# Editing a nanobody against a Rhizobium PaaA-like domain

The target is a PaaA-like N-terminal domain-containing protein from Rhizobium.

Target sequence: MHYFKPSLKRSHQVFVAGDGSIWIGKDSGKSKKIIQSPPPWVTGLVSKLDGEHTIPRILSELKSERYDLTKCDVQDFVSALAGCGLIEES

Starting nanobody, numbered sequentially: QVQLQESGGGLVQAGGSLRLSCVASGRISSNAENVWFRQAPGKERKFVAAIQRGNTRYAESVKGRFTISRDNAKNTVHLQMNSLKPEDTAVYYCHSFSWSTLDGYWGKGTQVTVSS

Here is the predicted structure of the unmutated complex.
Amino acid sequence: MHYFKPSLKRSHQVFVAGDGSIWIGKDSGKSKKIIQSPPPWVTGLVSKLDGEHTIPRILSELKSERYDLTKCDVQDFVSALAGCGLIEES
Amino acid sequence: QVQLQESGGGLVQAGGSLRLSCVASGRISSNAENVWFRQAPGKERKFVAAIQRGNTRYAESVKGRFTISRDNAKNTVHLQMNSLKPEDTAVYYCHSFSWSTLDGYWGKGTQVTVSS
Repeated sequence: MHYFKPSLKRSHQVFVAGDGSIWIGKDSGKSKKIIQSPPPWVTGLVSKLDGEHTIPRILSELKSERYDLTKCDVQDFVSALAGCGLIEES
Repeated sequence: QVQLQESGGGLVQAGGSLRLSCVASGRISSNAENVWFRQAPGKERKFVAAIQRGNTRYAESVKGRFTISRDNAKNTVHLQMNSLKPEDTAVYYCHSFSWSTLDGYWGKGTQVTVSS
């Protein structure tokens, strides 16, 4: 799937744990994904999956945080979340 | 699960060289990003160098002195550190992050001390 403006499903919440891990799950308390030990920029990436950012824009904004990412890196990340059922299919 | 183990740290005189290694005990995906970070006492953990699919990136402070490489057959990432300076003194951490599975792994770190 090639995503234009990827978005997390609205039914899911994002929680950043004290150890830096990122929990994505529904209000019912059932976790769909835990992203363990992510690099520091991943929280920013997840926050931009709001249906308003194109992948090139996400990449550009994250590079300002001193990390070189590629379009493939962002597409792979979105595809992995989609495989967990966490991305809107619009 | 993947476990990462760093080695090659130690005490070295300014101008000297060290070679750090990071060995992974499990399968690392082909698109994994492998990164060296370092942390001096009382400071934040800082990016040093990264390698992904043969592409390398370096912090400005280490360009021309440090070289990152990966041996996929041995599941090992190396950091060759030349022309070492006292400012390079830190605990060096290996990190691997799979963009396909969204799982990251940290090593325990290895101390590098550069005396003047």

All structures and effects described here are computed predictions, not experimental measurements.

## His95Thr

What does threonine do at binder position 95, in CDR3? It is expected to hurt. Histidine hydrogen-bonds to the backbone of target Ser37 and rests against Pro39. The variant has no reliable pose, perhaps because threonine cannot reach that loop. His95 stays.

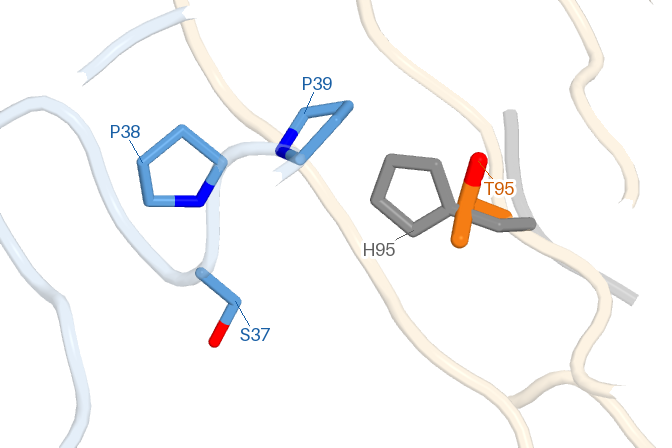
His95Thr near target Ser37, Pro38 and Pro39, with the old side chain gray, the new one orange and the target blue. Each close-up shows one of several predicted models, with close polar atoms joined by dashes; the text follows the consensus of the predictions, so the two can differ.

## Arg57Asn

How does asparagine compare with the binder's Arg57, in CDR2? Little change is expected. Arginine lies against target Asp68 and hydrogen-bonds to its backbone, whereas asparagine only grazes Tyr67. Those contacts seem to matter little at this stage, and the edit is not kept.

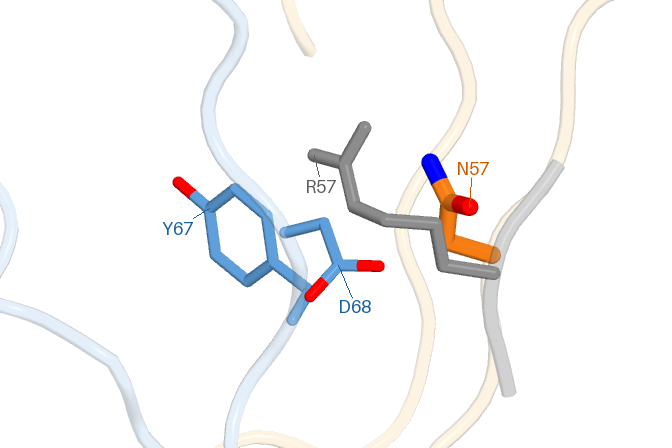
Arg57Asn beside target Tyr67 and Asp68.

## Gly104Ser

What follows from placing serine at CDR3 position 104? The predicted effect is neutral. Glycine's backbone hydrogen bond with target Gln36 gives way to bonds from binder Ser104 and Trp106 to the backbone of target Ser37, apparently an even trade. Glycine remains.

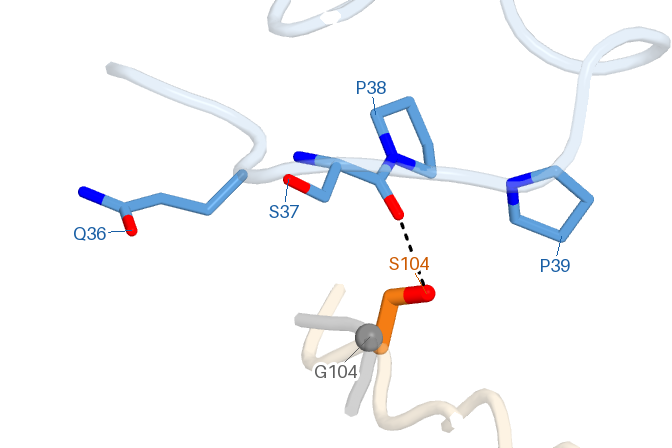
Gly104Ser beside target Gln36 through Pro39.

## Phe97Ser

And serine in place of CDR3's Phe97? This is expected to hurt. The ring sits against target Ile35, Pro38, Pro39 and Val42. Small, polar serine probably leaves that hydrophobic patch uncovered, and no dependable pose emerges. Phe97 is retained.

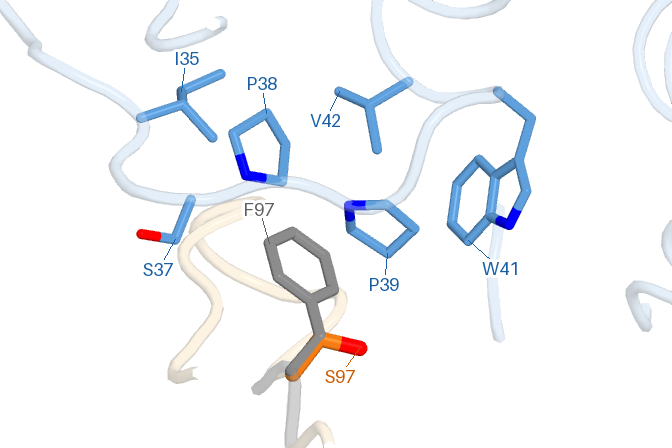
Phe97Ser overlaid on the earlier pose, near target Ile35, Pro38, Pro39 and Val42.

## Gly104Asn

How does asparagine fare at binder position 104? The model expects it to hurt. Where glycine bonds to the backbone of target Gln36, asparagine yields no trustworthy pose. Since serine was tolerated, size may be the problem. The starting sequence remains the working design.

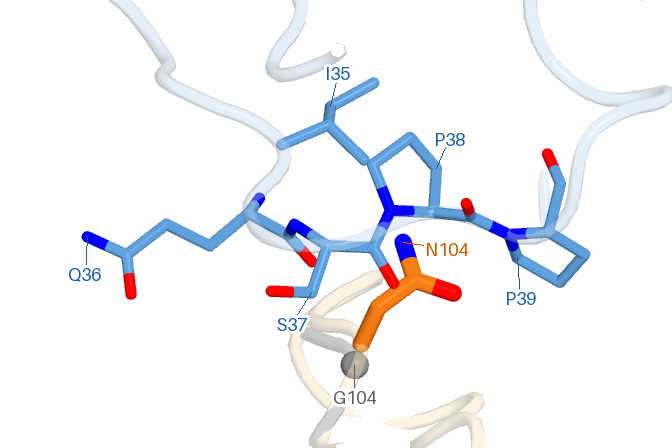
Gly104Asn overlaid on the earlier pose, beside target Ile35 through Pro39.

## Glu33Arg

What comes of reversing the charge at CDR1 position 33? The edit is expected to help. Glutamate only brushes target Trp41, while arginine forms salt bridges with Asp68 and Asp73 and hydrogen-bonds to Asp68's backbone. Positive charge plausibly suits this acidic patch.

Binder Phe47 and Arg57 also gain contacts with target Asp68, and binder Leu102 bonds to target Gln36 through their backbones, although binder Phe97 loses target Val42. Arg33 enters the working design.

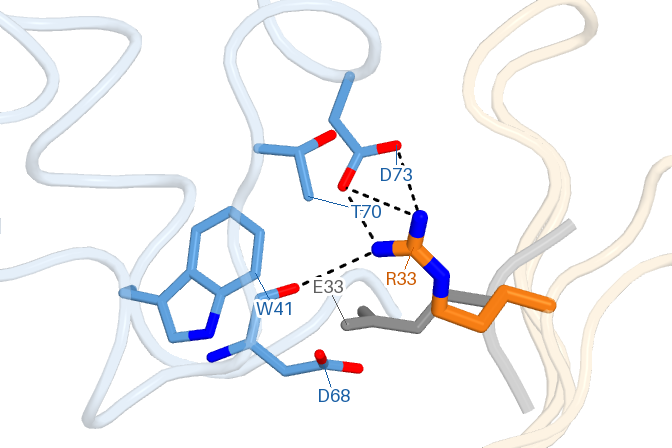
Glu33Arg among target Trp41, Asp68, Thr70 and Asp73.

## Gly104Leu

What about leucine at binder position 104? It is expected to hurt badly. Glycine's backbone bonding with target Gln36 is replaced by no credible pose. The progression through serine, asparagine and leucine suggests little room beside the target strand. Glycine stays.

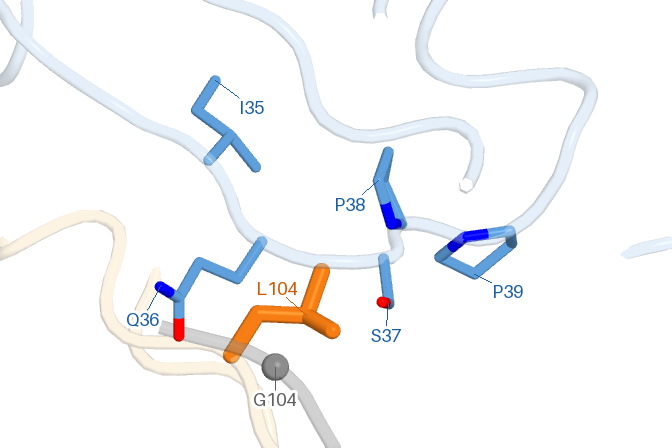
Gly104Leu beside target Ile35 through Pro39.

## Trp99Phe

How does a smaller ring perform at CDR3 position 99? Phenylalanine is expected to help. It keeps tryptophan's contacts with target Trp41, Asp76 and Phe77, dropping Asp73, and binder Phe97 now reaches target Phe77 too. The aromatic cluster may fit together better, even though binder Leu102 loses its bond to target Gln36 and binder Trp106 leaves target Pro40. Phe99 is carried forward.

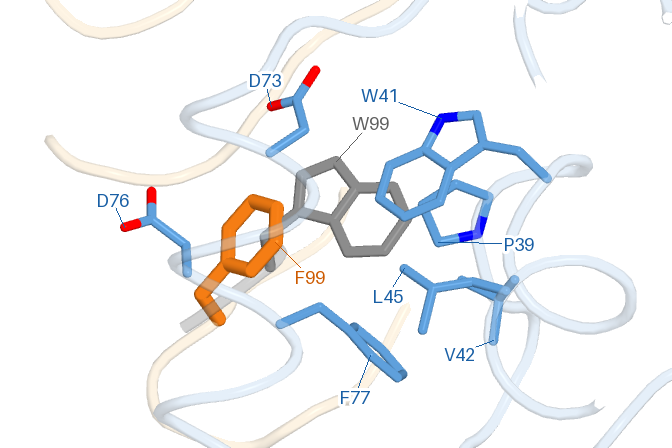
Trp99Phe near target Trp41, Asp73, Asp76 and Phe77.

## Phe97Gln

What happens with glutamine at binder position 97? This round's edit is expected to hurt severely. Phenylalanine touches target Ile35, Pro38, Pro39 and Phe77, but glutamine retains only Phe77. Binder Arg33 also loses its salt bridge to target Asp68, and gains elsewhere do not compensate. As with serine, a polar group seems a poor match for this nonpolar surface. The edit is discarded.

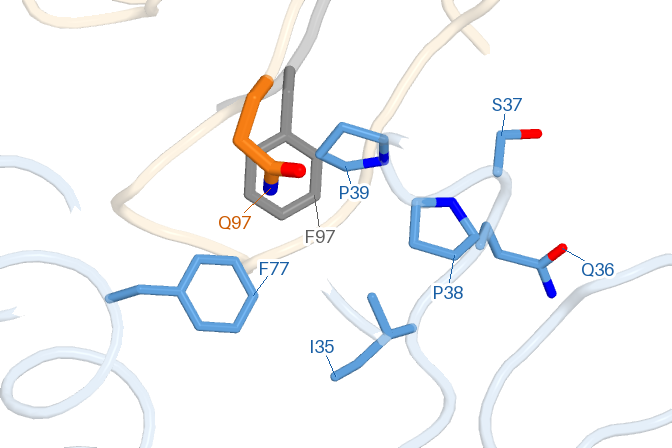
Phe97Gln near target Ile35, Pro38, Pro39 and Phe77.

## Arg57His

How does histidine serve at binder position 57? It is expected to hurt. In the working design, Arg57 now forms salt bridges with target Asp68 and Asp73 and touches Thr70. Histidine, shorter and mostly uncharged, only leans on Asp68. Arginine probably has more to lose than when asparagine was tried, and it stays.

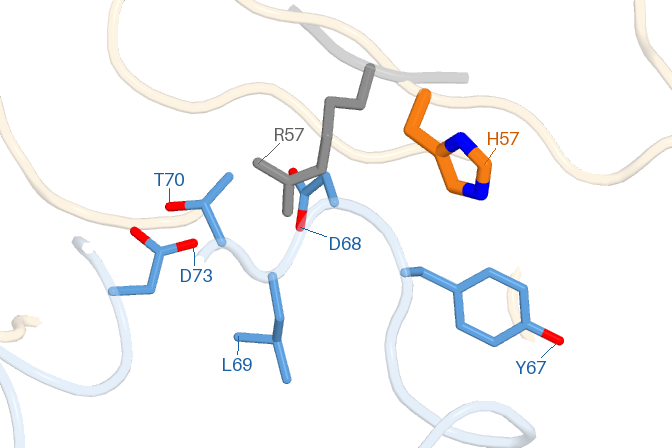
Arg57His beside target Asp68, Thr70 and Asp73.

## Arg57Gln

And glutamine at the same position? The edit is expected to hurt. Glutamine touches and hydrogen-bonds to target Asp68 but cannot form arginine's salt bridges, and binder Phe37 loses target Pro40. New contacts from binder Gln52, Arg53 and Leu102 apparently fall short. The working design is unchanged.

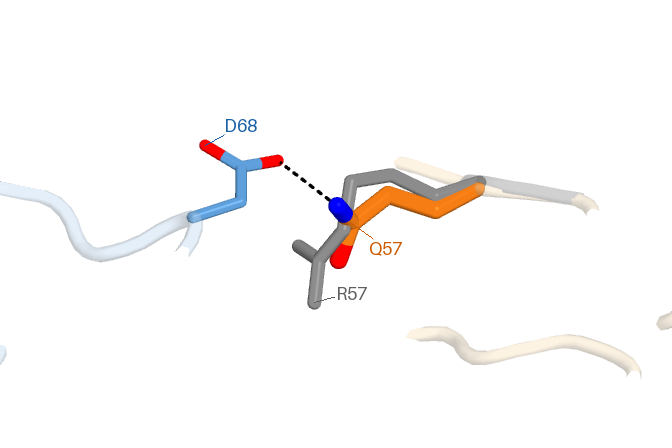
Arg57Gln beside target Asp68, with the old binder overlaid on the new pose.

## Gln52Tyr

What does tyrosine do at CDR2 position 52? Here the edit is expected to help. Glutamine merely skims target Asp73 and Asp76, whereas tyrosine both presses against Asp76 and hydrogen-bonds to it. Binder Arg53 gains a salt bridge there too.

These gains seem to outweigh the costs: binder Arg33 and Arg57 lose salt bridges to target Asp68 and Asp73 respectively, and Arg57 comes near the like-charged target Lys63. Tyr52 is adopted.

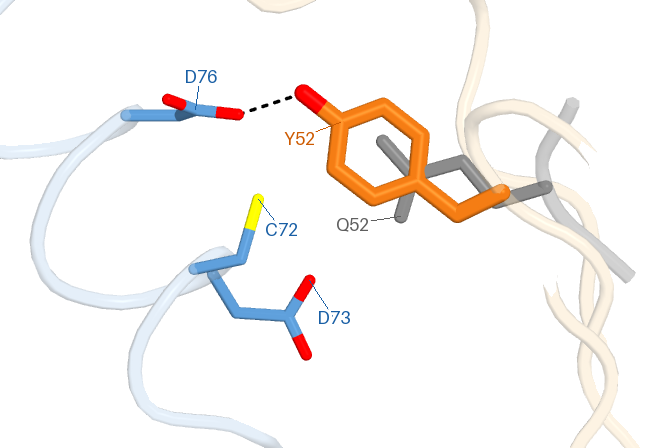
Gln52Tyr beside target Cys72, Asp73 and Asp76.

## Arg53Leu + Phe99Leu + Tyr105Ile

How do these CDR2 and CDR3 edits work together? The set is expected to hurt. Binder Leu53 lacks arginine's contact with target Cys72 and its salt bridge to Asp76. Binder Leu99 still meets target Asp76 and Phe77, and position 105 grazes target Ser37 either way. Binder Tyr52 also stops packing against target Asp76. A looser hold on that helix is plausible, but no single edit can be blamed. None is kept.

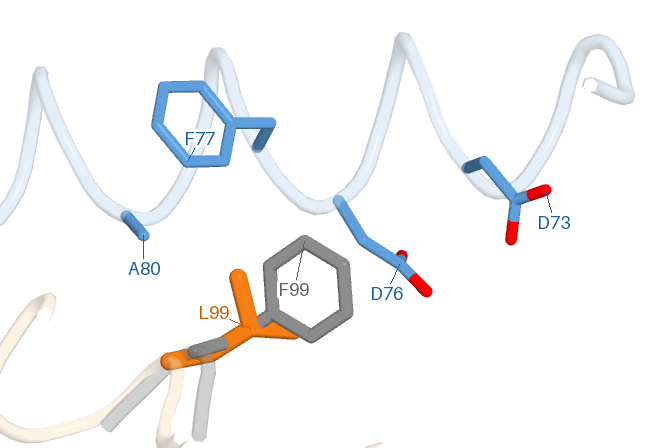
Phe99Leu near target Asp73, Asp76, Phe77 and Ala80.

## Ala32Ile + Arg57Leu + Asp103Asn

What results from an edit in each CDR? The combination is expected to help. Binder Leu57 lies along target Asp68, Leu69 and Thr70, giving up arginine's salt bridge to Asp68 but also its proximity to Lys63. Binder Tyr52 gains target Cys72. Binder position 32 makes no lasting contact before or after, and 103 only skims target Ile34 and Gln36.

Better packing and less repulsion could explain the gain, but the edits' contributions cannot be separated. All three join the working design.

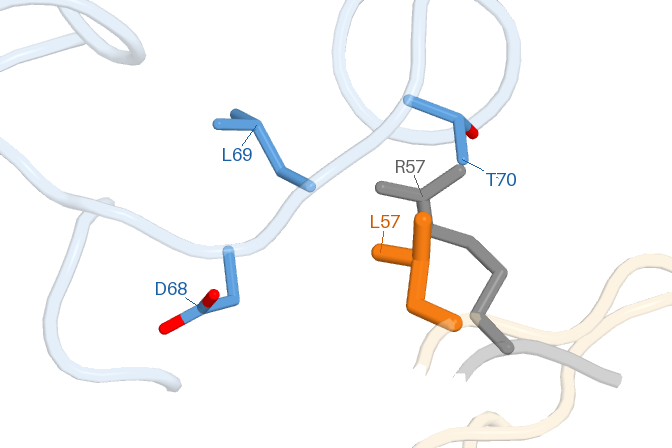
Arg57Leu along target Asp68, Leu69 and Thr70.

## Phe99Arg

What does a positive charge do at binder position 99? It is expected to hurt greatly. Phenylalanine nestles against target Trp41, Asp76 and Phe77, while arginine produces no convincing pose. Despite the nearby aspartates, this site seems to favor a nonpolar ring. Phe99 stays.

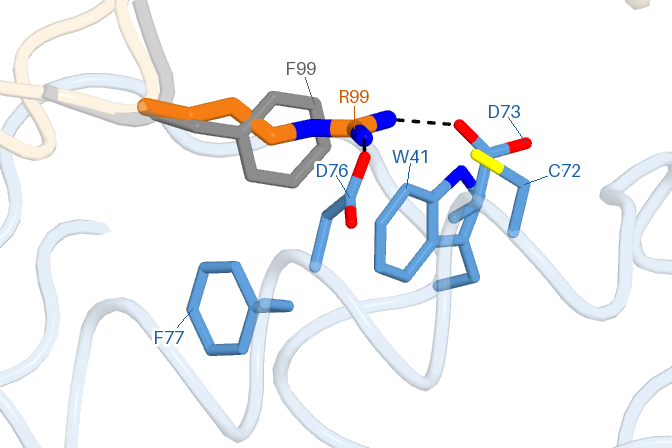
Phe99Arg near target Trp41, Asp73, Asp76 and Phe77.

## Leu102Gln

How does glutamine compare with CDR3's Leu102? The model expects it to hurt considerably. Leucine contacts target Lys33, Ile35, Phe77 and Ala80, but glutamine scarcely reaches Lys33. The pose moves, and binder Thr101 loses its backbone hydrogen bond to target Lys33. Leucine probably serves as a hydrophobic anchor, and it is retained.

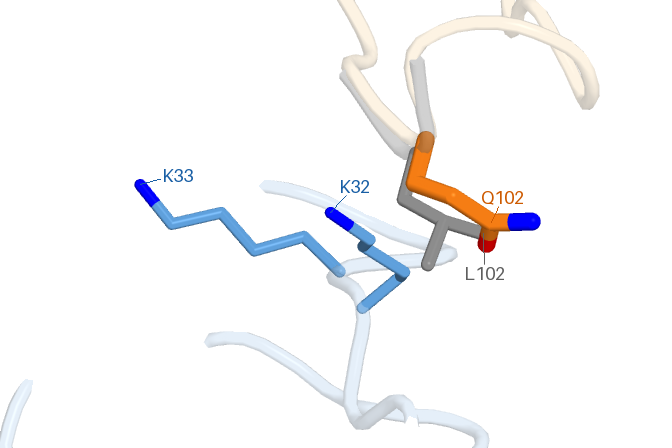
Leu102Gln near target Lys32 and Lys33, with the old binder overlaid on the new pose.

## What this target wants from a binder

The best design carries Ala32Ile + Glu33Arg + Gln52Tyr + Arg57Leu + Trp99Phe + Asp103Asn. It is predicted to be far better than the start, with a confidently modelled interface.

Its sequence: QVQLQESGGGLVQAGGSLRLSCVASGRISSNIRNVWFRQAPGKERKFVAAIYRGNTLYAESVKGRFTISRDNAKNTVHLQMNSLKPEDTAVYYCHSFSFSTLNGYWGKGTQVTVSS

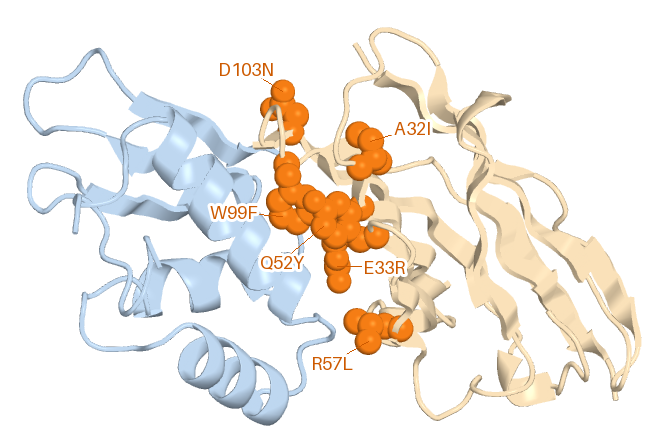
The final complex, with the target pale blue, the binder pale orange and the changed side chains as orange spheres.

The predictions favor a hydrophobic center supplied by CDR3: binder Phe97 over target Ile35, Pro38, Pro39 and Phe77, binder Phe99 against target Trp41 and Phe77, and binder Leu102 between the target's strand and helix. Alongside, binder His95, Thr101 and Gly104 hydrogen-bond to target Ser37, Lys33 and Gln36 respectively.

On the acidic side, they favor binder Arg33 facing target Asp68 and Asp73, and binder Tyr52 and Arg53 at target Asp76. Leucine at binder position 57 fits along the target's Asp68 to Thr70 loop, though it was tried only in combination.

In the binder, the predictions argue against small or neutral polar replacements for Phe97, glutamine at 102, arginine at 99, threonine at 95, histidine or glutamine at 57, and side chains larger than serine at 104.